Client: The target is a putative quinol monooxygenase from Solirubrobacterales: MTPSAQVVVTAIVNVKPEARDEALAALTTGIEGTHGEEGCIAYALHEDTNQPARFVIVEKWATQAALEAHGQADHLKAMFAVVGPLLTEPPTIVFTQPLPVGDEDKSTI

The starting nanobody, numbered sequentially, is: QVQLVESGGGLVQAGGSLTLSCVASGRNRYFLQMGWFRQAPGKEREFVAAIDFVFGRTNYADSVKGRFTISRDDAKNTVYLQMNSLKPEETAVYYCAAAYGFSGSSSESDYDYWGQGTQVTVSS

A model of the two together, with the target as the first chain:
Amino acid sequence: MTPSAQVVVTAIVNVKPEARDEALAALTTGIEGTHGEEGCIAYALHEDTNQPARFVIVEKWATQAALEAHGQADHLKAMFAVVGPLLTEPPTIVFTQPLPVGDEDKSTI
Amino acid sequence: QVQLVESGGGLVQAGGSLTLSCVASGRNRYFLQMGWFRQAPGKEREFVAAIDFVFGRTNYADSVKGRFTISRDDAKNTVYLQMNSLKPEETAVYYCAAAYGFSGSSSESDYDYWGQGTQVTVSS
Repeated sequence: MTPSAQVVVTAIVNVKPEARDEALAALTTGIEGTHGEEGCIAYALHEDTNQPARFVIVEKWATQAALEAHGQADHLKAMFAVVGPLLTEPPTIVFTQPLPVGDEDKSTI
Repeated sequence: QVQLVESGGGLVQAGGSLTLSCVASGRNRYFLQMGWFRQAPGKEREFVAAIDFVFGRTNYADSVKGRFTISRDDAKNTVYLQMNSLKPEETAVYYCAAAYGFSGSSSESDYDYWGQGTQVTVSS
């Protein structure tokens, strides 16, 4: 059996400041759906403390396949249908693998 | 107010090549996938190729694999379809489509924005 590597994703979503609350509502709904997906270990919304409406989502998926299924989910499409027009720049989405260095308890999330 | 504008269509002899381009413009142009569909006279619109910008995955209809290549120029919000070894049955109006999803979908219901189309005519 090929080991399935967990995938950690960081996504940055920049929204017009005047549309922050509209975007947050749509993100909230999409995230609630995402938390129900098989293989979603974490999907956590954050906001830049220095730039309102700059959202950061930190994600952890059990397998690459789970992440790919997430990309086809109806709630994600619905979320981006609302958020897409509100963007000020392209989303930044970074797919990572852990590089466990230093203290084991502090080197993975 | 997103606009997709195709260009590069025209008349070409069978076996020839064309490059289509599609430029996305307007405020909310930050799509995560784009694709090409085509419609021949009297037929349903059919999938040709798609590219998603998150995974870099491409998807092609079986009838065009190995002959067509979809690519993106991130700096210019432009998607290209390089069509080689064209056949007369590939005469059609070619449409650019875009969506904020990123599955590389071959389903036209997954695309929210459509261009006006560009005619490609392949003569025998």

Consultant: All structures and outcomes here are computed, so they are plausible predictions that no measurement has verified.

Client: What happens if the binder takes R to W at position 27 and F to R at position 102?

Consultant: Computed binding goes down. R27 in CDR1 has no steady partner, while F102 in CDR3 rests against the target's G71 and L76. A charge may suit that nonpolar spot badly, but the variant has no reliable pose to confirm it.

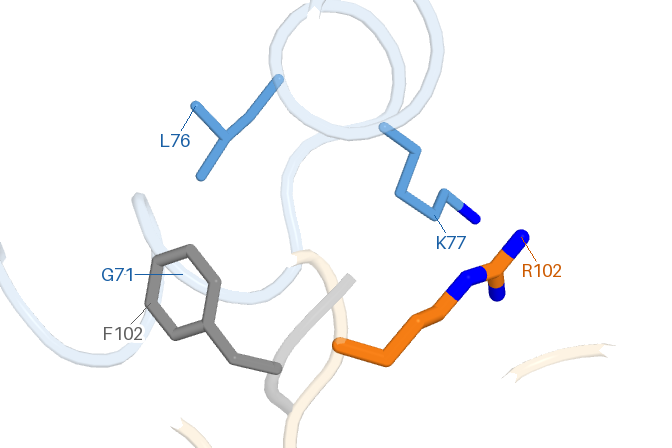
F to R at position 102 near G71, L76 and K77, with the old side chain gray, the new one orange and target residues blue. Each close-up shows one of several predicted models, with close polar atoms joined by dashes; a bond that most other predictions lack is treated as absent in the text.

Client: And R to Q at position 57, with F to L at position 102?

Consultant: This is a poorer predicted binder. R57 in CDR2 forms a salt bridge with target E68, which neutral glutamine cannot do, and leucine offers less surface than the F102 ring. Either could matter, as the new pose is uncertain.

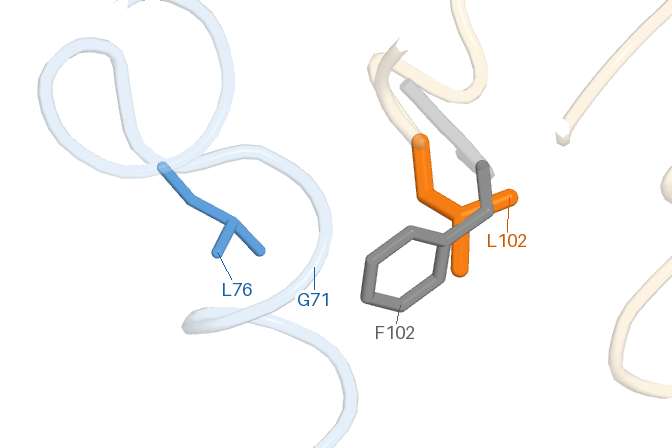
F to L at position 102 near target G71 and L76, overlaid on the earlier pose.

Client: What about N to M at position 28 and D to E at position 110?

Consultant: Computed binding falls. N28 in CDR1 lies against target P85, and D110 in CDR3 only grazes target K77. Both side chains grow longer, but without a dependable pose the contacts offer no explanation.

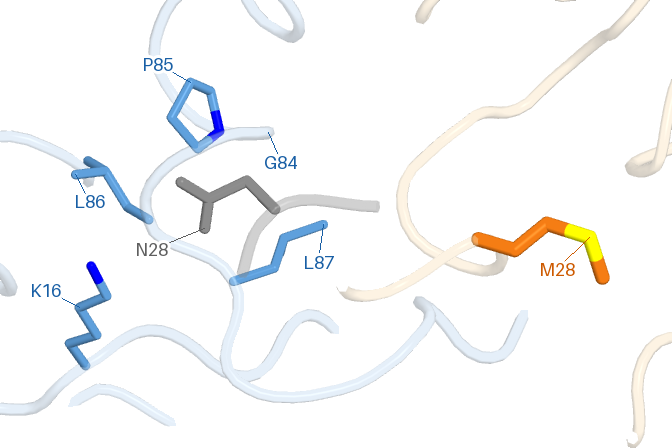
N to M at position 28 near target G84, P85 and L87, overlaid on the earlier pose.

Client: Y to T at position 30, with F to S at position 102?

Consultant: The pair makes a poorer predicted binder, with no clear placement. Y30 in CDR1 covers the target's loop residues L87, E89 and P90. Shrinking both it and F102 probably sacrifices packing.

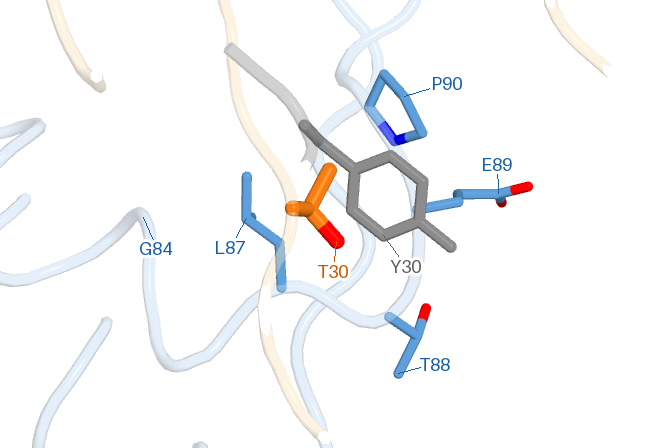
Y to T at position 30 near target L87, E89 and P90.

Client: How about Y to F at position 30 and S to T at position 103?

Consultant: Computed binding is about unchanged, so the starting design remains the current lead. F30 keeps the tyrosine's contacts and adds target T88, suggesting the hydroxyl is dispensable. In CDR3, T103 retains serine's contact with target Q72, adds a hydrogen bond to it and reaches target E68, for no net benefit.

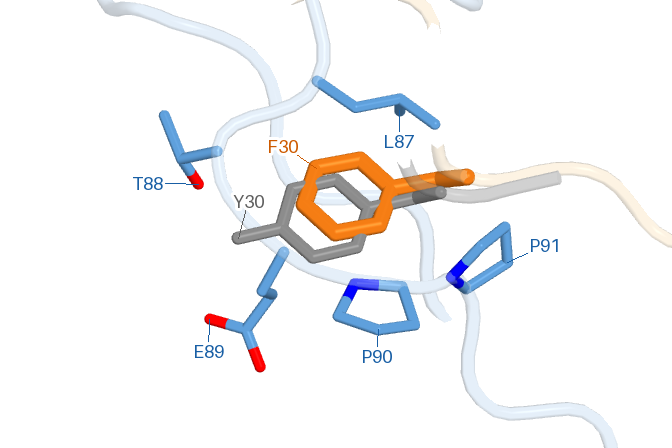
Y to F at position 30 near target L87, T88, E89 and P90.

Client: Suppose it is Y to K at position 30, again with S to T at position 103?

Consultant: Computed binding goes down. Only position 30 differs from the previous variant, which implicates lysine. The pose is unreliable, but a flexible, charged chain likely covers target L87 and P90 less well than a ring, even with target E89 nearby.

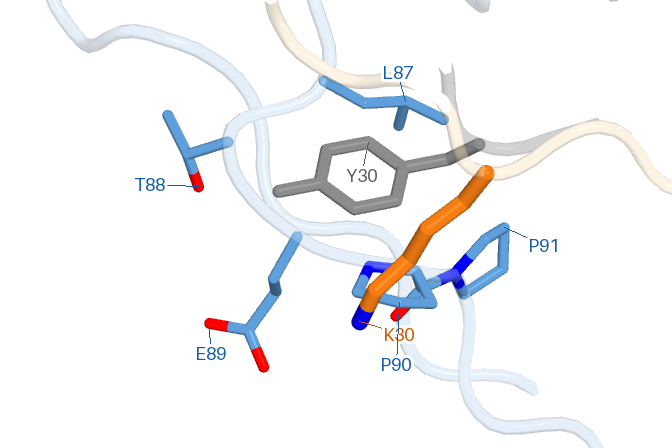
Y to K at position 30 near target L87, E89 and P90, overlaid on the earlier pose.

Client: What does F to R at position 55 do alone?

Consultant: Predicted binding holds roughly level, and the replacement is not kept. F55 in CDR2 touches target L67, E68 and F95, whereas arginine retains only F95. This position apparently does not need a ring.

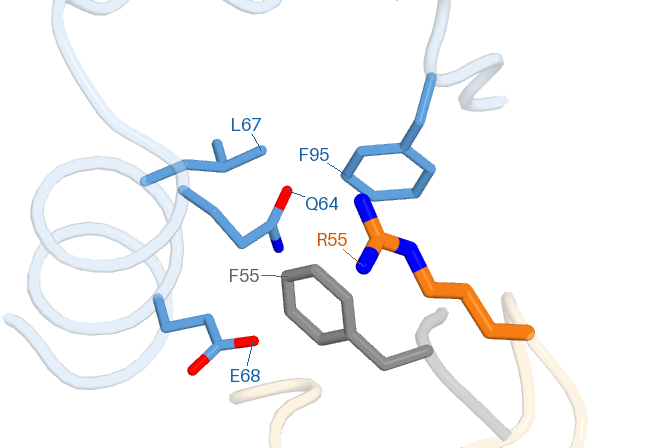
F to R at position 55 near target L67, E68 and F95.

Client: Y to I at position 30, plus F to L at position 102?

Consultant: That gives a poorer predicted binder, with an unresolved pose. Both side chains stay hydrophobic, so the flat rings may matter against the target's P90 and G71, though the two effects cannot be separated.

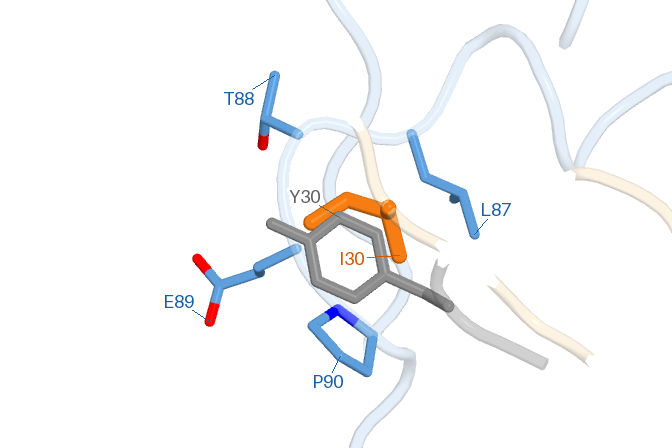
Y to I at position 30 near target L87, E89 and P90.

Client: And Y to Q at position 30, with R to Y at position 57?

Consultant: Computed binding drops. The binder gives up both its ring against the target's L87 to P90 loop and the charge that pairs with target E68. Where the new side chains settle is unclear.

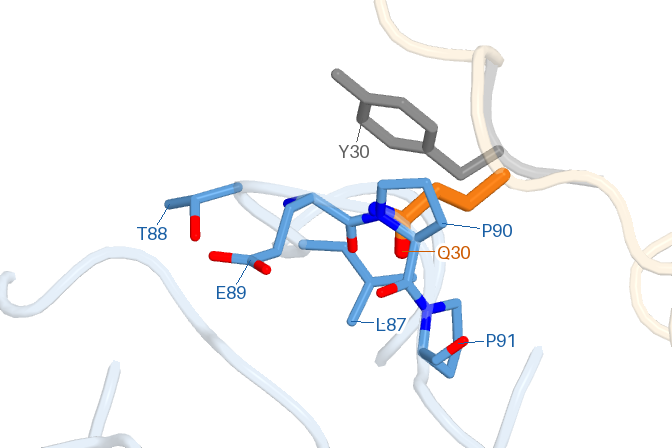
Y to Q at position 30 near target L87, E89 and P90, overlaid on the earlier pose.

Client: What of Y to L at position 30 and D to E at position 110?

Consultant: It is a poorer predicted binder, and no trustworthy pose emerges. Leucine may fit the target loop less well than tyrosine, but E110, beside target K77, also appears in an earlier weaker variant and could be responsible.

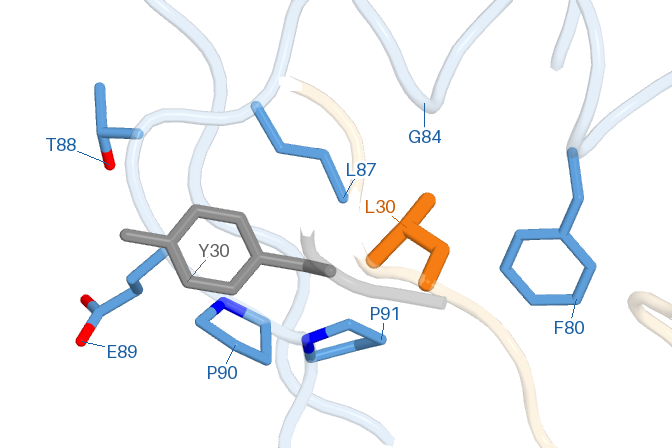
Y to L at position 30 near target L87, E89 and P90.

Client: Y to R at position 30, together with F to M at position 102?

Consultant: Computed binding declines. Flexible chains replace the rings that meet the target's loop and its G71 and L76. Lost shape fit is a reasonable guess, though the pose is too uncertain to show it.

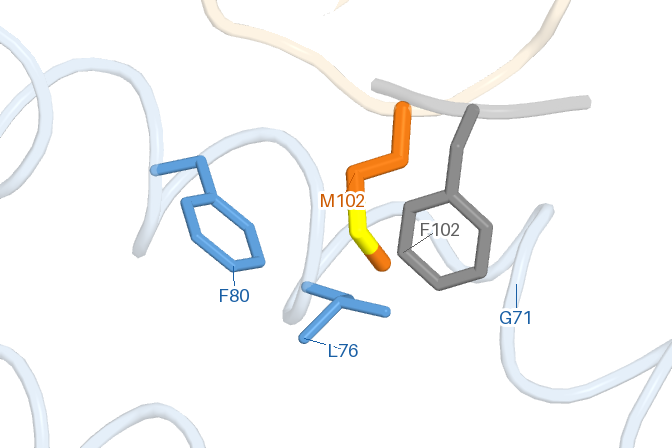
F to M at position 102 near target G71, L76 and F80.

Client: What if F to R at position 55 comes with D to N at position 110?

Consultant: Computed binding goes up, and this becomes the current lead. R55 keeps target F95 and forms a salt bridge with target E68, while N110 makes a backbone hydrogen bond to target K77. Binder Y100 gains target K77 and binder F102 gains target L67 and H70, although S103 loses its packing on target Q72.

Since R55 alone changes little, N110 makes the difference in this pairing, perhaps by letting CDR3 settle closer.

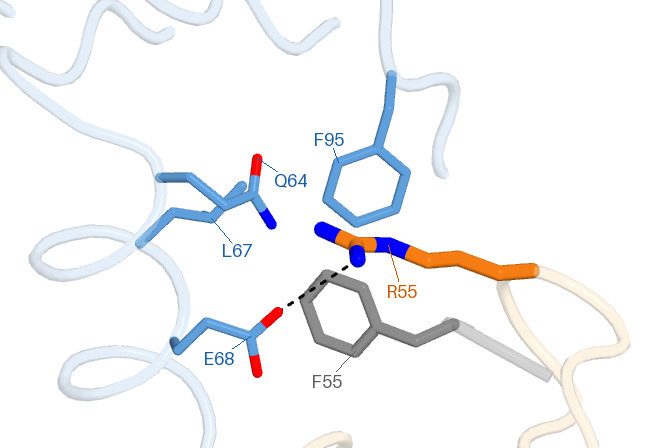
F to R at position 55 near target Q64, L67, E68 and F95.

Client: From there, Y to V at position 100 and F to Y at position 102?

Consultant: The result is a far poorer predicted binder, with no reliable pose. In the current lead, Y100 in CDR3 lies against target K77, F80 and A81, and F102 nestles among target L67, H70, G71, L76 and F95. Valine may be too short, or the added hydroxyl may not fit that snug, largely nonpolar site.

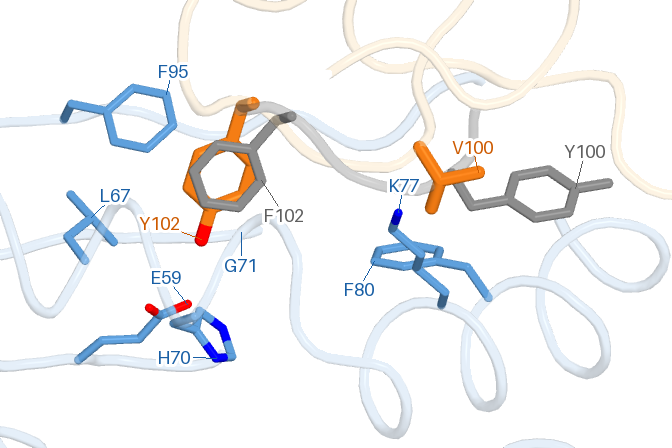
Y to V at position 100 and F to Y at position 102 near target L67, H70, G71, K77 and F80.

Client: And G to Y at position 101?

Consultant: Computed binding falls sharply. G101 in CDR3 just brushes target G71 and K77. The variant's placement is uncertain, but a ring probably finds no room, or the loop needs glycine's backbone freedom.

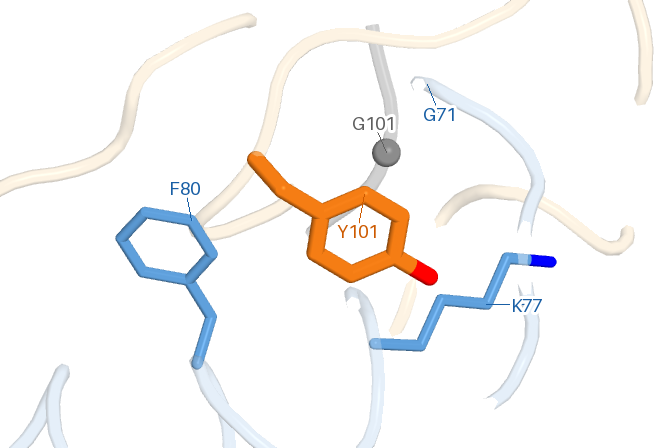
G to Y at position 101 near target G71, K77 and F80.

Client: How does Y to L at position 100 fare?

Consultant: It is a better predicted binder and becomes the current lead. Leucine touches the same target residues, K77, F80 and A81, so new partners do not explain the gain. It may simply fit this nonpolar stretch of helix more neatly.

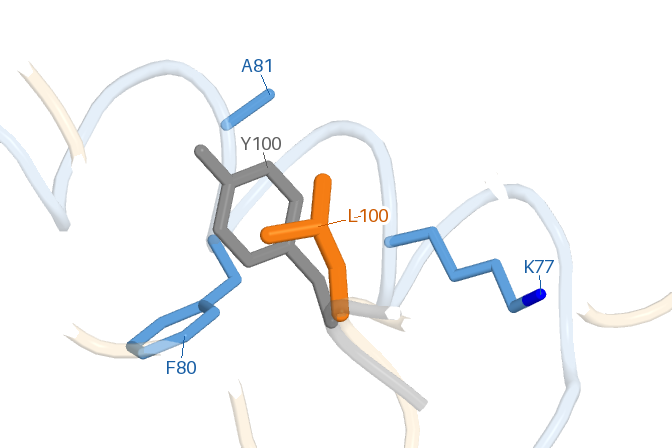
Y to L at position 100 near target K77, F80 and A81.

Client: Y to F at position 30, with N to M at position 110?

Consultant: Computed binding goes down a long way. F30 preserves the loop contacts, but M110 cannot make the hydrogen bond to target Q72 that N110 has in the current lead. Binder F102 also loses target H70, and binder S103 leaves target E68 to lie against Q72. With F30 tolerated earlier, methionine is the likelier cause, though it is not isolated.

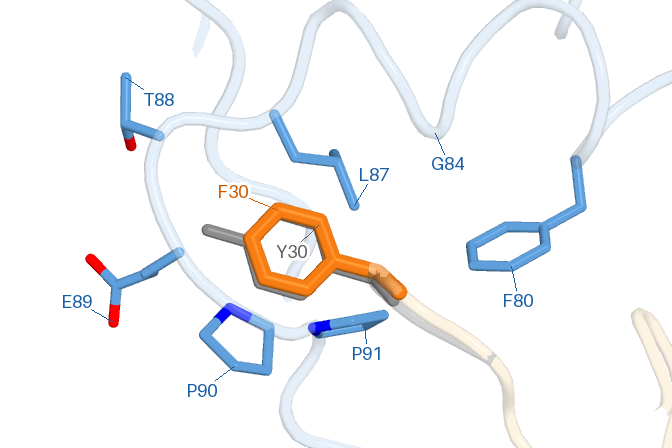
Y to F at position 30 near target L87, E89 and P90.

Client: What about R to L at position 55 and N to S at position 110?

Consultant: Computed binding rises, and both replacements enter the current lead. L55 lies against target E68 and F95, and binder R57 takes over the salt bridge to E68. The smaller S110 keeps the hydrogen bonds to target Q72 and K77, while binder F102 loses target F95. Neither replacement can be credited separately.

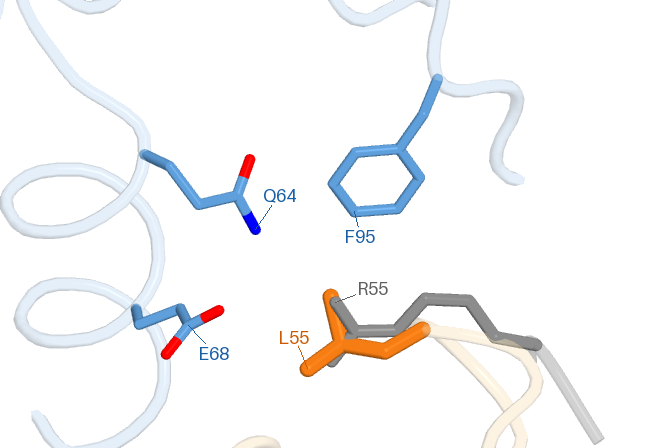
R to L at position 55 near target Q64, E68 and F95.

Client: And S to G at position 106?

Consultant: This variant is a much poorer predicted binder. Neither residue at this CDR3 position steadily touches the target, and binder L55 slipping off target E68 hardly explains so large a drop. Glycine may loosen the loop.

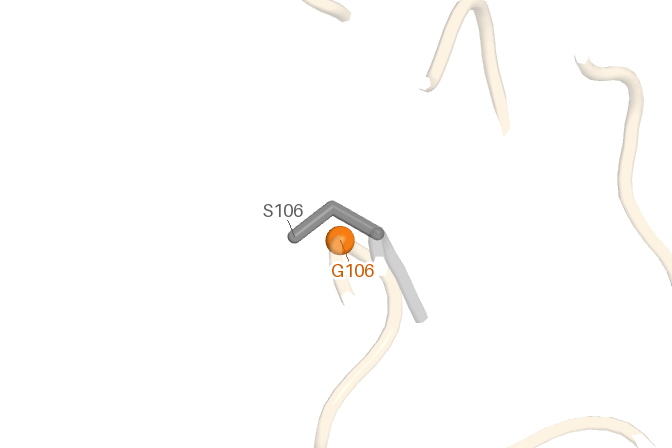
S to G at position 106, with no target residue close enough to draw.

Client: Y to V at position 30, with S to Y at position 110?

Consultant: Computed binding drops steeply. V30 leaves target L87, E89 and P90 for F80, G84 and P91, and binder N28 gains a hydrogen bond to the F80 backbone. Y110 trades the hydrogen bond with target Q72 for one to the target's G71 backbone. Meanwhile binder F102 loses target H70 and L76, and binder S103 loses its bond to the target's E68 backbone. Both loops seem displaced, and either replacement could contribute.

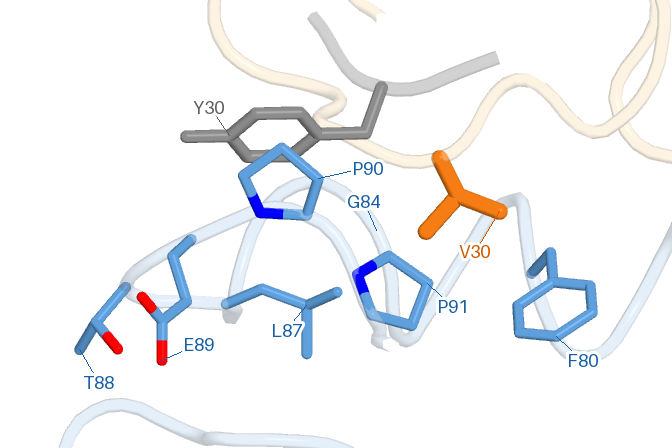
Y to V at position 30 near target F80, G84, L87, P90 and P91.

Client: Which design is best overall?

Consultant: The current lead, with F to L at position 55, Y to L at position 100 and D to S at position 110. It is a far better predicted binder than the start, with a confidently modelled interface.

Its sequence is: QVQLVESGGGLVQAGGSLTLSCVASGRNRYFLQMGWFRQAPGKEREFVAAIDFVLGRTNYADSVKGRFTISRDDAKNTVYLQMNSLKPEETAVYYCAAALGFSGSSSESSYDYWGQGTQVTVSS

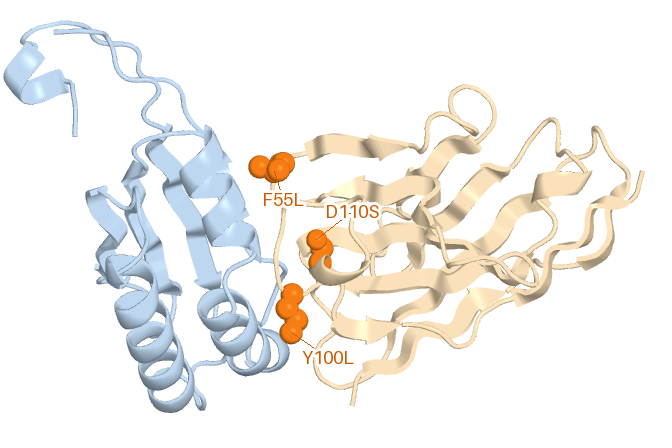
The final complex, with the target pale blue, the binder pale orange and side chains that differ from the start as orange spheres.

Client: What does this target want from a binder?

Consultant: The predictions favor nonpolar packing on its helices, edged by polar bonds. In CDR3, that means F102 against target L67, H70, G71 and L76, and L100 against target K77, F80 and A81. A small, neutral, polar side chain at 110, serine or asparagine, bonds to target Q72. Binder S103 bonds to the target's E68 backbone, and binder D112 pairs with target K77.

In CDR1, they favor an aromatic ring at 30 for the target's L87 to P90 loop, with binder L32 on target F80. In CDR2, V54 and L55 cover target F95, though position 55 tolerates other side chains, and R57 supplies a positive charge for target E68.

They disfavor a bulky ring at 101, glycine at 106 and lysine at 30. On the weaker evidence of paired replacements, also avoid other nonaromatic residues at 30, larger side chains at 110, and giving up F102 or R57.